Edits to a minibinder against DNA polymerase-3 subunit epsilon

The target is DNA polymerase-3 subunit epsilon from Treponema.

Target sequence: MTLPNKHIKDYRRLARLLDSGATFTAFDTETTGLNCQTCRIIEIGAVQFNKSGILRSFSTLINPHQSVPFECSQINHITDEMLAGKPEIQDILPDFLNFLGNSIIIGHNVNFDLRFLNAEMERLSMPPVENQVIDTLSLCRWAFPEQEKYNQPLIAQKLGIIIKNAHRAYDDAFVCGNIFLHCIRHTAALQKL

Starting binder sequence: SKEEEKRAKEIEQEILKLLAEFILSGYKSGKLAEKILELVDEFKELDDENKEMVTDFVAKIVD

This is the structural model for those sequences.
């Protein structure tokens, strides 16, 4: 699946983009597996913010009408019992698209989440989201080039960001947004030298 | 082929199992990370359509 999103890769400009009043949405998903063609989104979490701070949050579990494999539940801590009675993706997507608006999407290795989102959009005959995106995995490689590993939990630990429930969508989205801000602050300080 | 599809699905399940163990190790077991990445390489040879999805998911956790 080819994604229509334009990745912002001129990271030197991110501080000015933030100061301009641009709105960003850090988001993360949990799924029933790795293949967006056969697996489904079961959780969406997002934090929307600008230079003044957090504007609003989005957090929901989603009933996929399929079982969550045990191995996935071991990673994300989401069980079939938790999903029973939750809204379905067709009930959620219009609200989530309204939440996103024209904001710049932020995610850690974000194309994974975008492929799942767009697969759900395609199932509902909706056009893919076209928001600009910033990948915090790539941003961290640029901001901290000597770091050995760039997975979100280890980067969060390096930066002193508290992780409560790793691999739950809202908590990961919140951490992701904080990583983004730390990268901007770190590189802005280096540029003044 | 059906045999390649079956093997690719088996590898996917094993990757998920090892990822759960890697997380329990505190994201620090280099031995598990190496084994997971070897399985990703094998998966990519069997399922060209989904190789990016698996690579991206594994990178969220082990990279």
């Amino acid at each position: 699946m080819t994604l229509p999103n334009k990745h912002i890769k001129d990271y030197r400009r991110l501080a000015r983009l933030l100061d301009s009043g641009a709105t960003f949405t850090a988001f993360d998903t949990e799924t029933t597996g790795l293949n967006c063609q056969t697996c489904r989104i079961i959780e969406i979490g997002a934090v929307q913010f600008n230079k003044s701070g957090i504007l609003r949050s989005f957090s929901t579990l989603i009933n996929p009408h399929q079982s969550v494999p045990f191995e996935c539940s071991q990673i994300n801590h989401i069980t079939d019992e938790m999903l029973a009675g939750k809204p379905e993706i067709q009930d959620i997507l219009p609200d989530f698209l309204n939440f996103l608006g024209n904001s710049i999407i932020i995610g850690h290795n974000v194309n994974f989440d975008l492929r799942f989102l767009n697969a759900e959009m395609e199932r509902l005959s909706m056009p893919p989201v076209e928001n600009q995106v910033i990948d915090t995995l790539s941003l961290c490689r640029w901001a901290f080039p000597e770091q050995e590993k760039y997975n979100q939990p280890l980067i969060a630990q390096k930066l002193g960001i508290i992780i409560k429930n790793a691999h739950r969508a809202y908590d990961d989205a919140f951490v992701c947004g904080n990583i983004f801000l730390h990268c901007i602050r770190h590189t802005a300080a280096l540029q003044k030298l | 082929s059906k045999e390649e599809e079956k093997r690719a699905k088996e590898i996917e399940q094993e990757i998920l199992k090892l990822l759960a163990e890697f997380i329990l190790s505190g994201y620090k077991s280099g031995k598990l990370a190496e084994k997971i990445l070897e399985l990703v390489d094998e998966f990519k040879e069997l399922d060209d359509e989904n190789k990016e999805m698996v690579t991206d998911f594994v990178a969220k956790i082990v990279d």

All structures and changes in binding described here are computed predictions, not measurements.

1. The first mutant applies V62W to the starting design, which is the running best at the outset. V62, in binder helix 3, only grazes target K149 and N151. The result is a predicted loss, and the edit is dropped. The mutant cannot be placed reliably on the target, so its contacts are unknown. One possibility is that this site suits a side chain of valine's size and has no room for an indole ring.

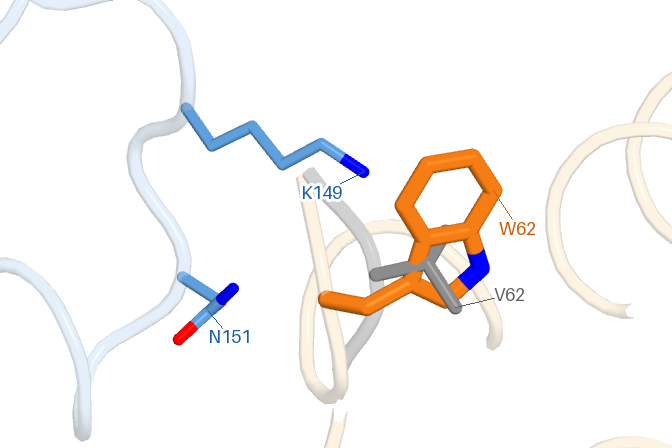
The V62W edit, with the old side chain in gray, the new one in orange and target K149 and N151 in blue. These views use one predicted model apiece and draw its polar contacts as dashes; the discussion ignores those that don't recur across predictions.

2. V54F changes a helix 3 valine that rests against target L34. The edit is computed to be unfavorable, and valine stays. No dependable model of the complex emerges. Both side chains are hydrophobic, so the likely problem is fitting a much larger ring beside the target's leucine.

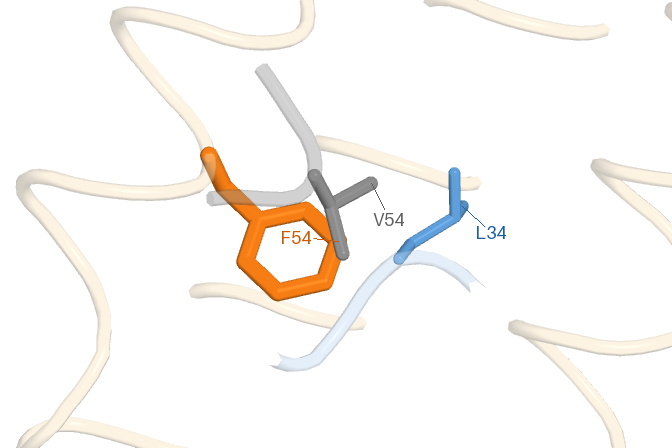
The V54F edit beside target L34.

3. K17H replaces a lysine in binder helix 1 that makes only glancing contact with target E71. Predicted binding is essentially unchanged, and the starting design remains the running best. Histidine is just as marginal against E71. Elsewhere, binder M53 gains contact with target R115, while binder L16 loses target C72. Position 17 probably lies too near the edge of the interface to matter much.

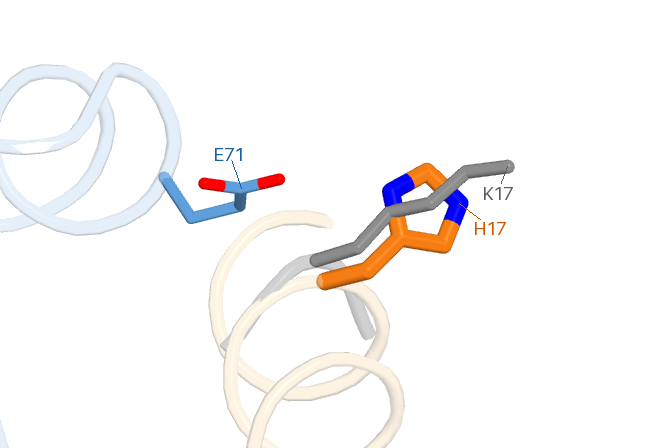
The K17H edit with target E71.

4. Q13K alters a helix 1 glutamine that also just brushes target E71. This brings a predicted gain, and the mutant becomes the running best. The lysine now packs against E71, although binder L16 loses its contact with target C72. A long, positively charged side chain is a natural partner for glutamate, which plausibly explains the improvement.

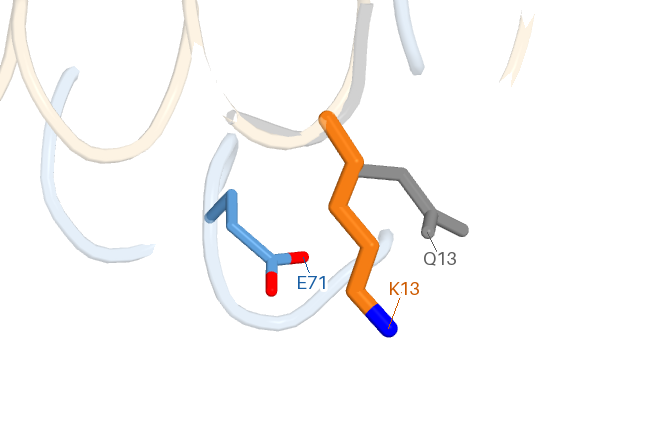
The Q13K edit next to target E71.

5. K17E, made with Q13K in place, reverses the charge of the helix 1 lysine that skims target E71. The computed effect is neutral, and the edit is not kept. The new glutamate puts a negative charge near that of E71, yet no clear penalty follows. As with histidine, the likely reading is that this position is peripheral, perhaps with water screening the repulsion.

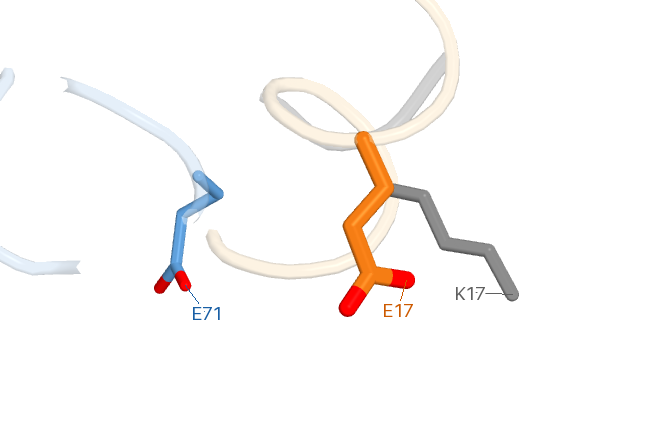
The K17E edit and target E71.

6. L16I swaps a helix 1 leucine, which lies against target L34 and E71, for its isomer. A predicted loss follows, so leucine is retained. The mutant's placement is too uncertain for contacts to be read. Isoleucine has the same volume but branches closer to the backbone, which suggests that shape matters here as well as hydrophobicity.

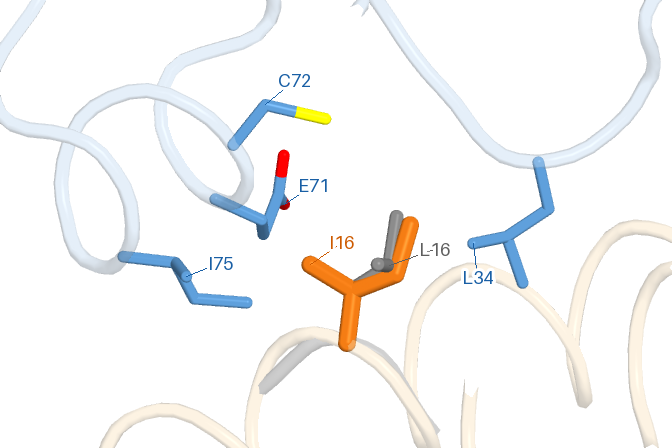
The L16I edit among target L34, E71, C72 and I75.

7. E12M replaces a helix 1 glutamate that leans on target L34. It is computed to be strongly unfavorable and is discarded. Methionine might seem the better neighbor for a leucine, but the prediction gives no trustworthy bound arrangement, and the old contact does not explain the result. The glutamate's charge or polarity may contribute in a way that packing alone does not show.

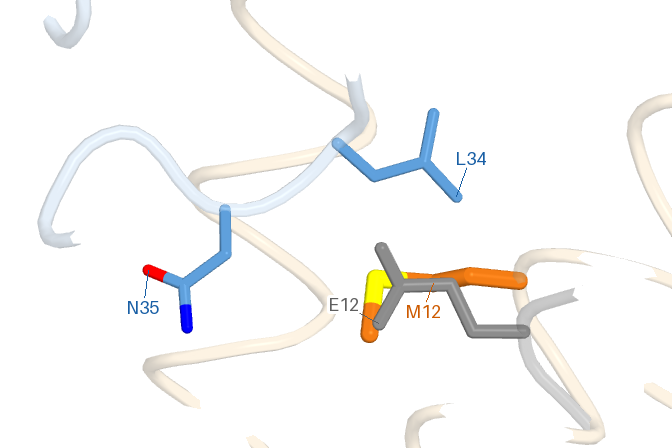
The E12M mutant laid onto the earlier design's pose, with target L34 and N35.

8. A59S adds a hydroxyl to a helix 3 alanine that scarcely reaches target N109. There is no appreciable predicted gain or loss, and the running best stands. Serine lightly touches target N109 and L137. It seems small enough to be tolerated, but finds no evident hydrogen bond across the interface.

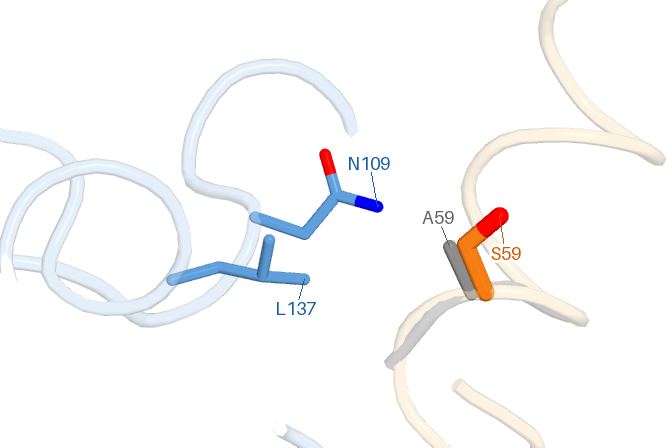
The A59S edit with target N109 and L137.

9. F57Y adds a hydroxyl to the helix 3 phenylalanine that sits against target L34 and F112. Predicted binding holds level, and phenylalanine stays. Tyrosine keeps the same partners. The shared aromatic ring probably does the work on this hydrophobic surface, with the hydroxyl adding little.

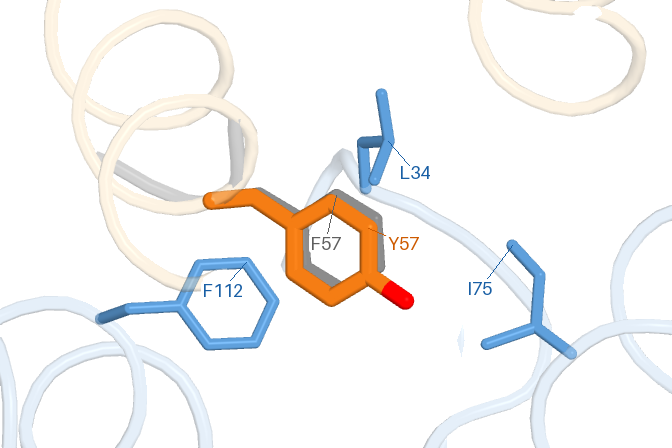
The F57Y edit near target L34, I75 and F112.

10. N50Y changes an asparagine in a binder loop, where it has only a faint contact with target N35. The edit is computed to be favorable, and the running best becomes Q13K+N50Y. Tyrosine lies against target L34 and N35, and nearby binder M53 gains contact with target F112 and F116. The broad ring likely covers surface that asparagine cannot reach, and it may also help seat the adjoining helix.

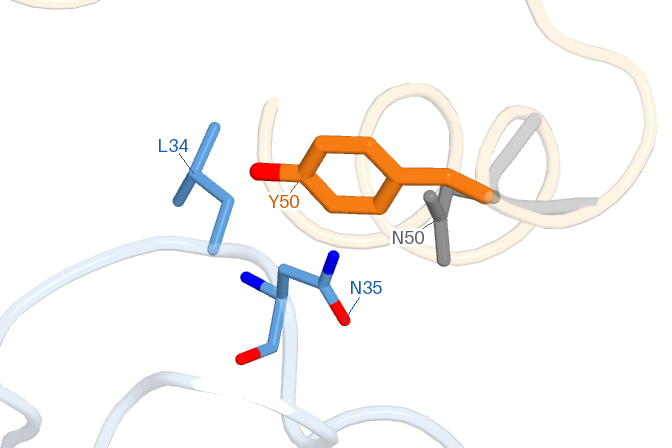
The N50Y edit beside target L34 and N35.

11. L16Y puts an aromatic residue in place of the helix 1 leucine that contacts target L34 and E71. The outcome is a predicted loss, and the edit is set aside. Tyrosine keeps those partners and also reaches target C72 and I75, so wider contact need not mean better predicted binding. Taken with L16I, this suggests a site matched to leucine's particular size and shape.

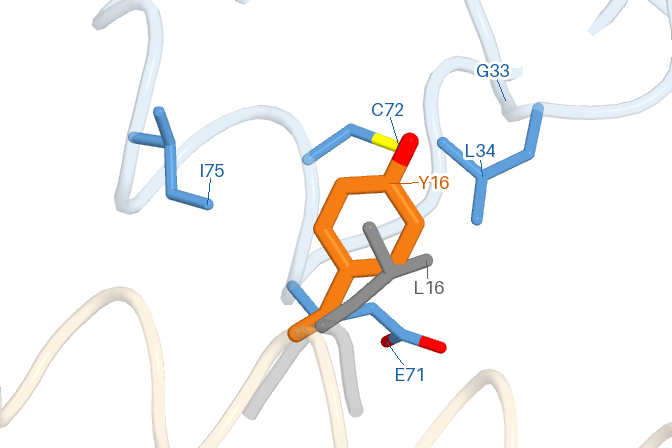
The L16Y edit with target G33, L34, E71, C72 and I75.

12. V62A trims the helix 3 valine that lightly touches target K149 and N151. The predicted loss is large, and the running best is unchanged. No reliable complex is obtained, and valine's sparse contacts do not account for so strong an effect. Since both a larger and a smaller residue fare worse, valine may help position the binder's C-terminal end, where binder D63 forms a salt bridge with target R141.

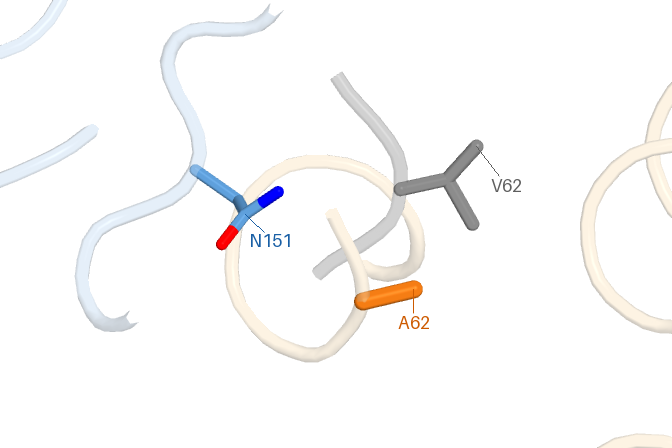
The V62A edit next to target N151.

13. M53N puts a shorter, polar side chain in helix 3, where methionine contacts target N35, C36, F112, R115 and F116. A large predicted gain results, making Q13K+N50Y+M53N the running best. Asparagine gives up much of that packing but still rests on F112, and it forms hydrogen bonds to target R115 and the backbone of target L34. An amide can both donate and accept hydrogen bonds, so it probably satisfies polar groups that methionine only covers.

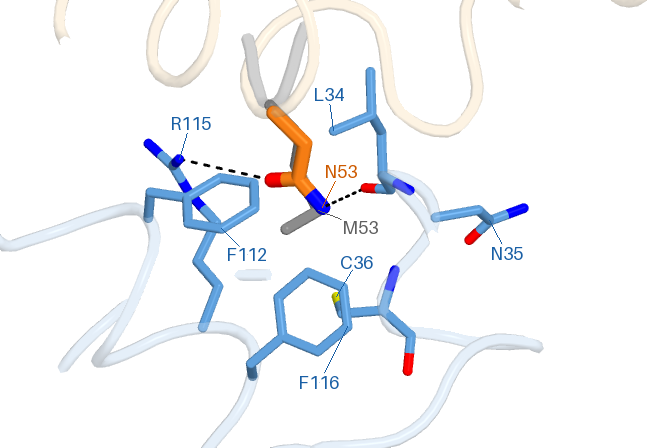
The M53N edit among target L34, N35, C36, F112, R115 and F116.

14. A20L enlarges a helix 1 alanine that sits against target Q74. The mutant is computed to be highly unfavorable, and alanine is kept. Leucine touches both Q74 and target I75, but binder K13 no longer packs against target E71. The added bulk may push helix 1 out of its close fit, trading a useful interaction for a less useful one.

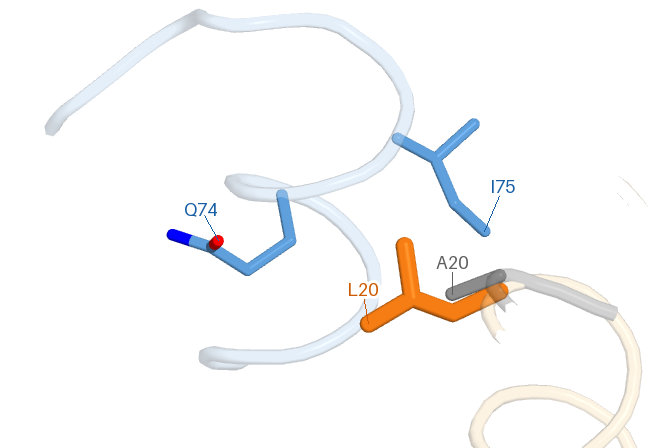
The A20L edit with target Q74 and I75.

15. F57Y is now made alongside binder Y50 and N53, in a design where the helix 3 phenylalanine contacts target L34, I75 and F112. The edit is again neutral in the prediction and is not carried forward. Tyrosine retains L34 and F112 but loses I75, and binder K60 stops packing against target F112. These shifts appear to cost little overall while an aromatic ring still covers L34 and F112.

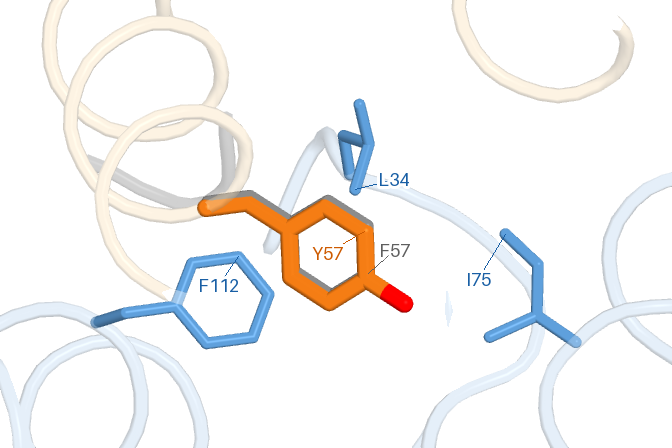
The F57Y edit in the Q13K+N50Y+M53N design, with target L34, I75 and F112.

16. K60R exchanges one basic residue for another in helix 3. The lysine forms salt bridges with target D28 and D113, donates a hydrogen bond to the backbone of target H108, and lies along target N109 and F112. Computed binding is about the same, so lysine remains. Arginine preserves the salt bridges and the hydrogen bond but loses the packing, and binder Y27 loses contact with target L154. A positive charge that reaches the acidic residues is probably what counts most.

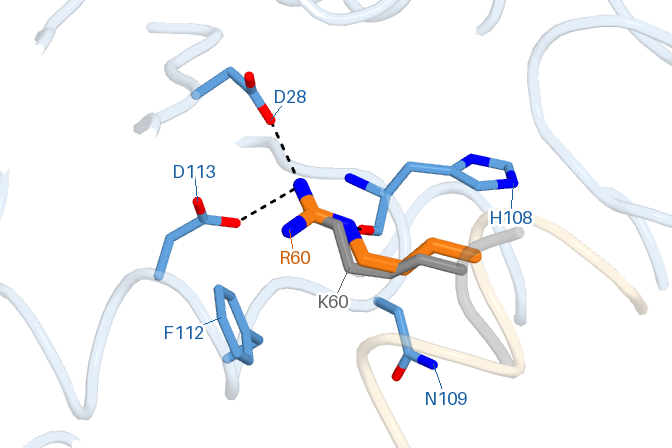
The K60R edit with target D28, H108, N109, F112 and D113.

17. I23H replaces a helix 1 isoleucine nestled against target I75 and H167. This gives a large predicted loss, and the edit is rejected. Histidine keeps I75 but loses H167, and the changes spread. Binder K13, Y27 and Y50 lose their packing against target E71, L154 and L34, respectively, while binder L16, A20 and N53 gain packing against target C72, E71 and R115. A flat, polar ring seems a poor substitute for the branched hydrocarbon, and may shift how the whole binder sits.

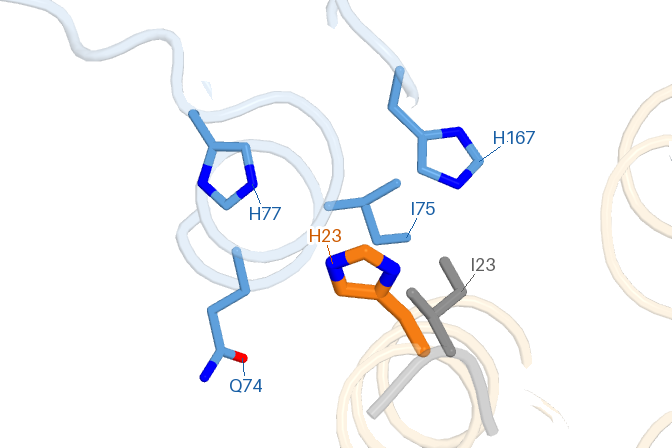
The I23H edit near target Q74, I75, H77 and H167.

The best design overall is Q13K+N50Y+M53N. It shows a large predicted gain over the start, and its interface is modelled with confidence.

Final binder sequence: SKEEEKRAKEIEKEILKLLAEFILSGYKSGKLAEKILELVDEFKELDDEYKENVTDFVAKIVD

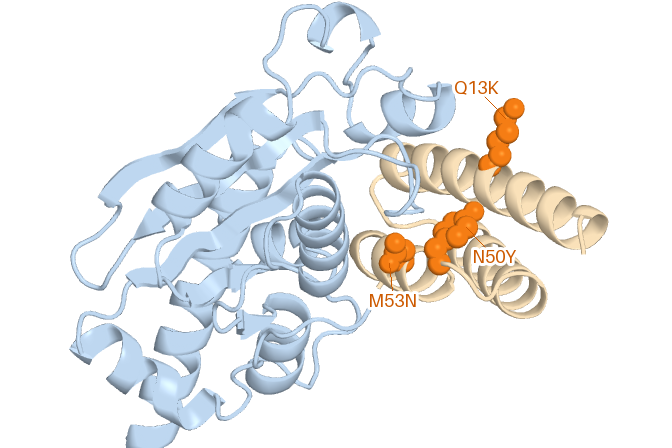
The whole final complex, with the target in pale blue, the binder in pale orange and the side chains that differ from the start as orange spheres.

The predictions favor a binder that closely surrounds target L34, using binder E12, L16, Y50, V54 and F57. Position 50 does better with tyrosine than with asparagine, and position 57, which also covers target F112, accepts phenylalanine or tyrosine. Within this patch, position 53 prefers a short amide that can hydrogen bond to target R115 and the backbone of target L34. Farther along, binder I23 supplies a hydrophobic contact with target I75 and H167, and binder Y27 rests on target P153 and L154 and hydrogen bonds to target H167.

The models also favor complementary charge. Binder position 60 takes lysine or arginine against target D28 and D113, and binder K13 forms a salt bridge with target E71 in the final complex. Binder E52 and D56 pair with target R115, and binder D63 with target R141, although these acidic residues, like Y27, are not tested by any edit. Binder positions 17 and 59 are indifferent to the substitutions tried.

The predictions argue against added bulk at binder positions 20 and 54, isoleucine or tyrosine in place of L16, a polar ring in place of I23, and methionine in place of E12. They also favor keeping valine at position 62 over a much larger or a smaller residue, however modest its side-chain contacts look.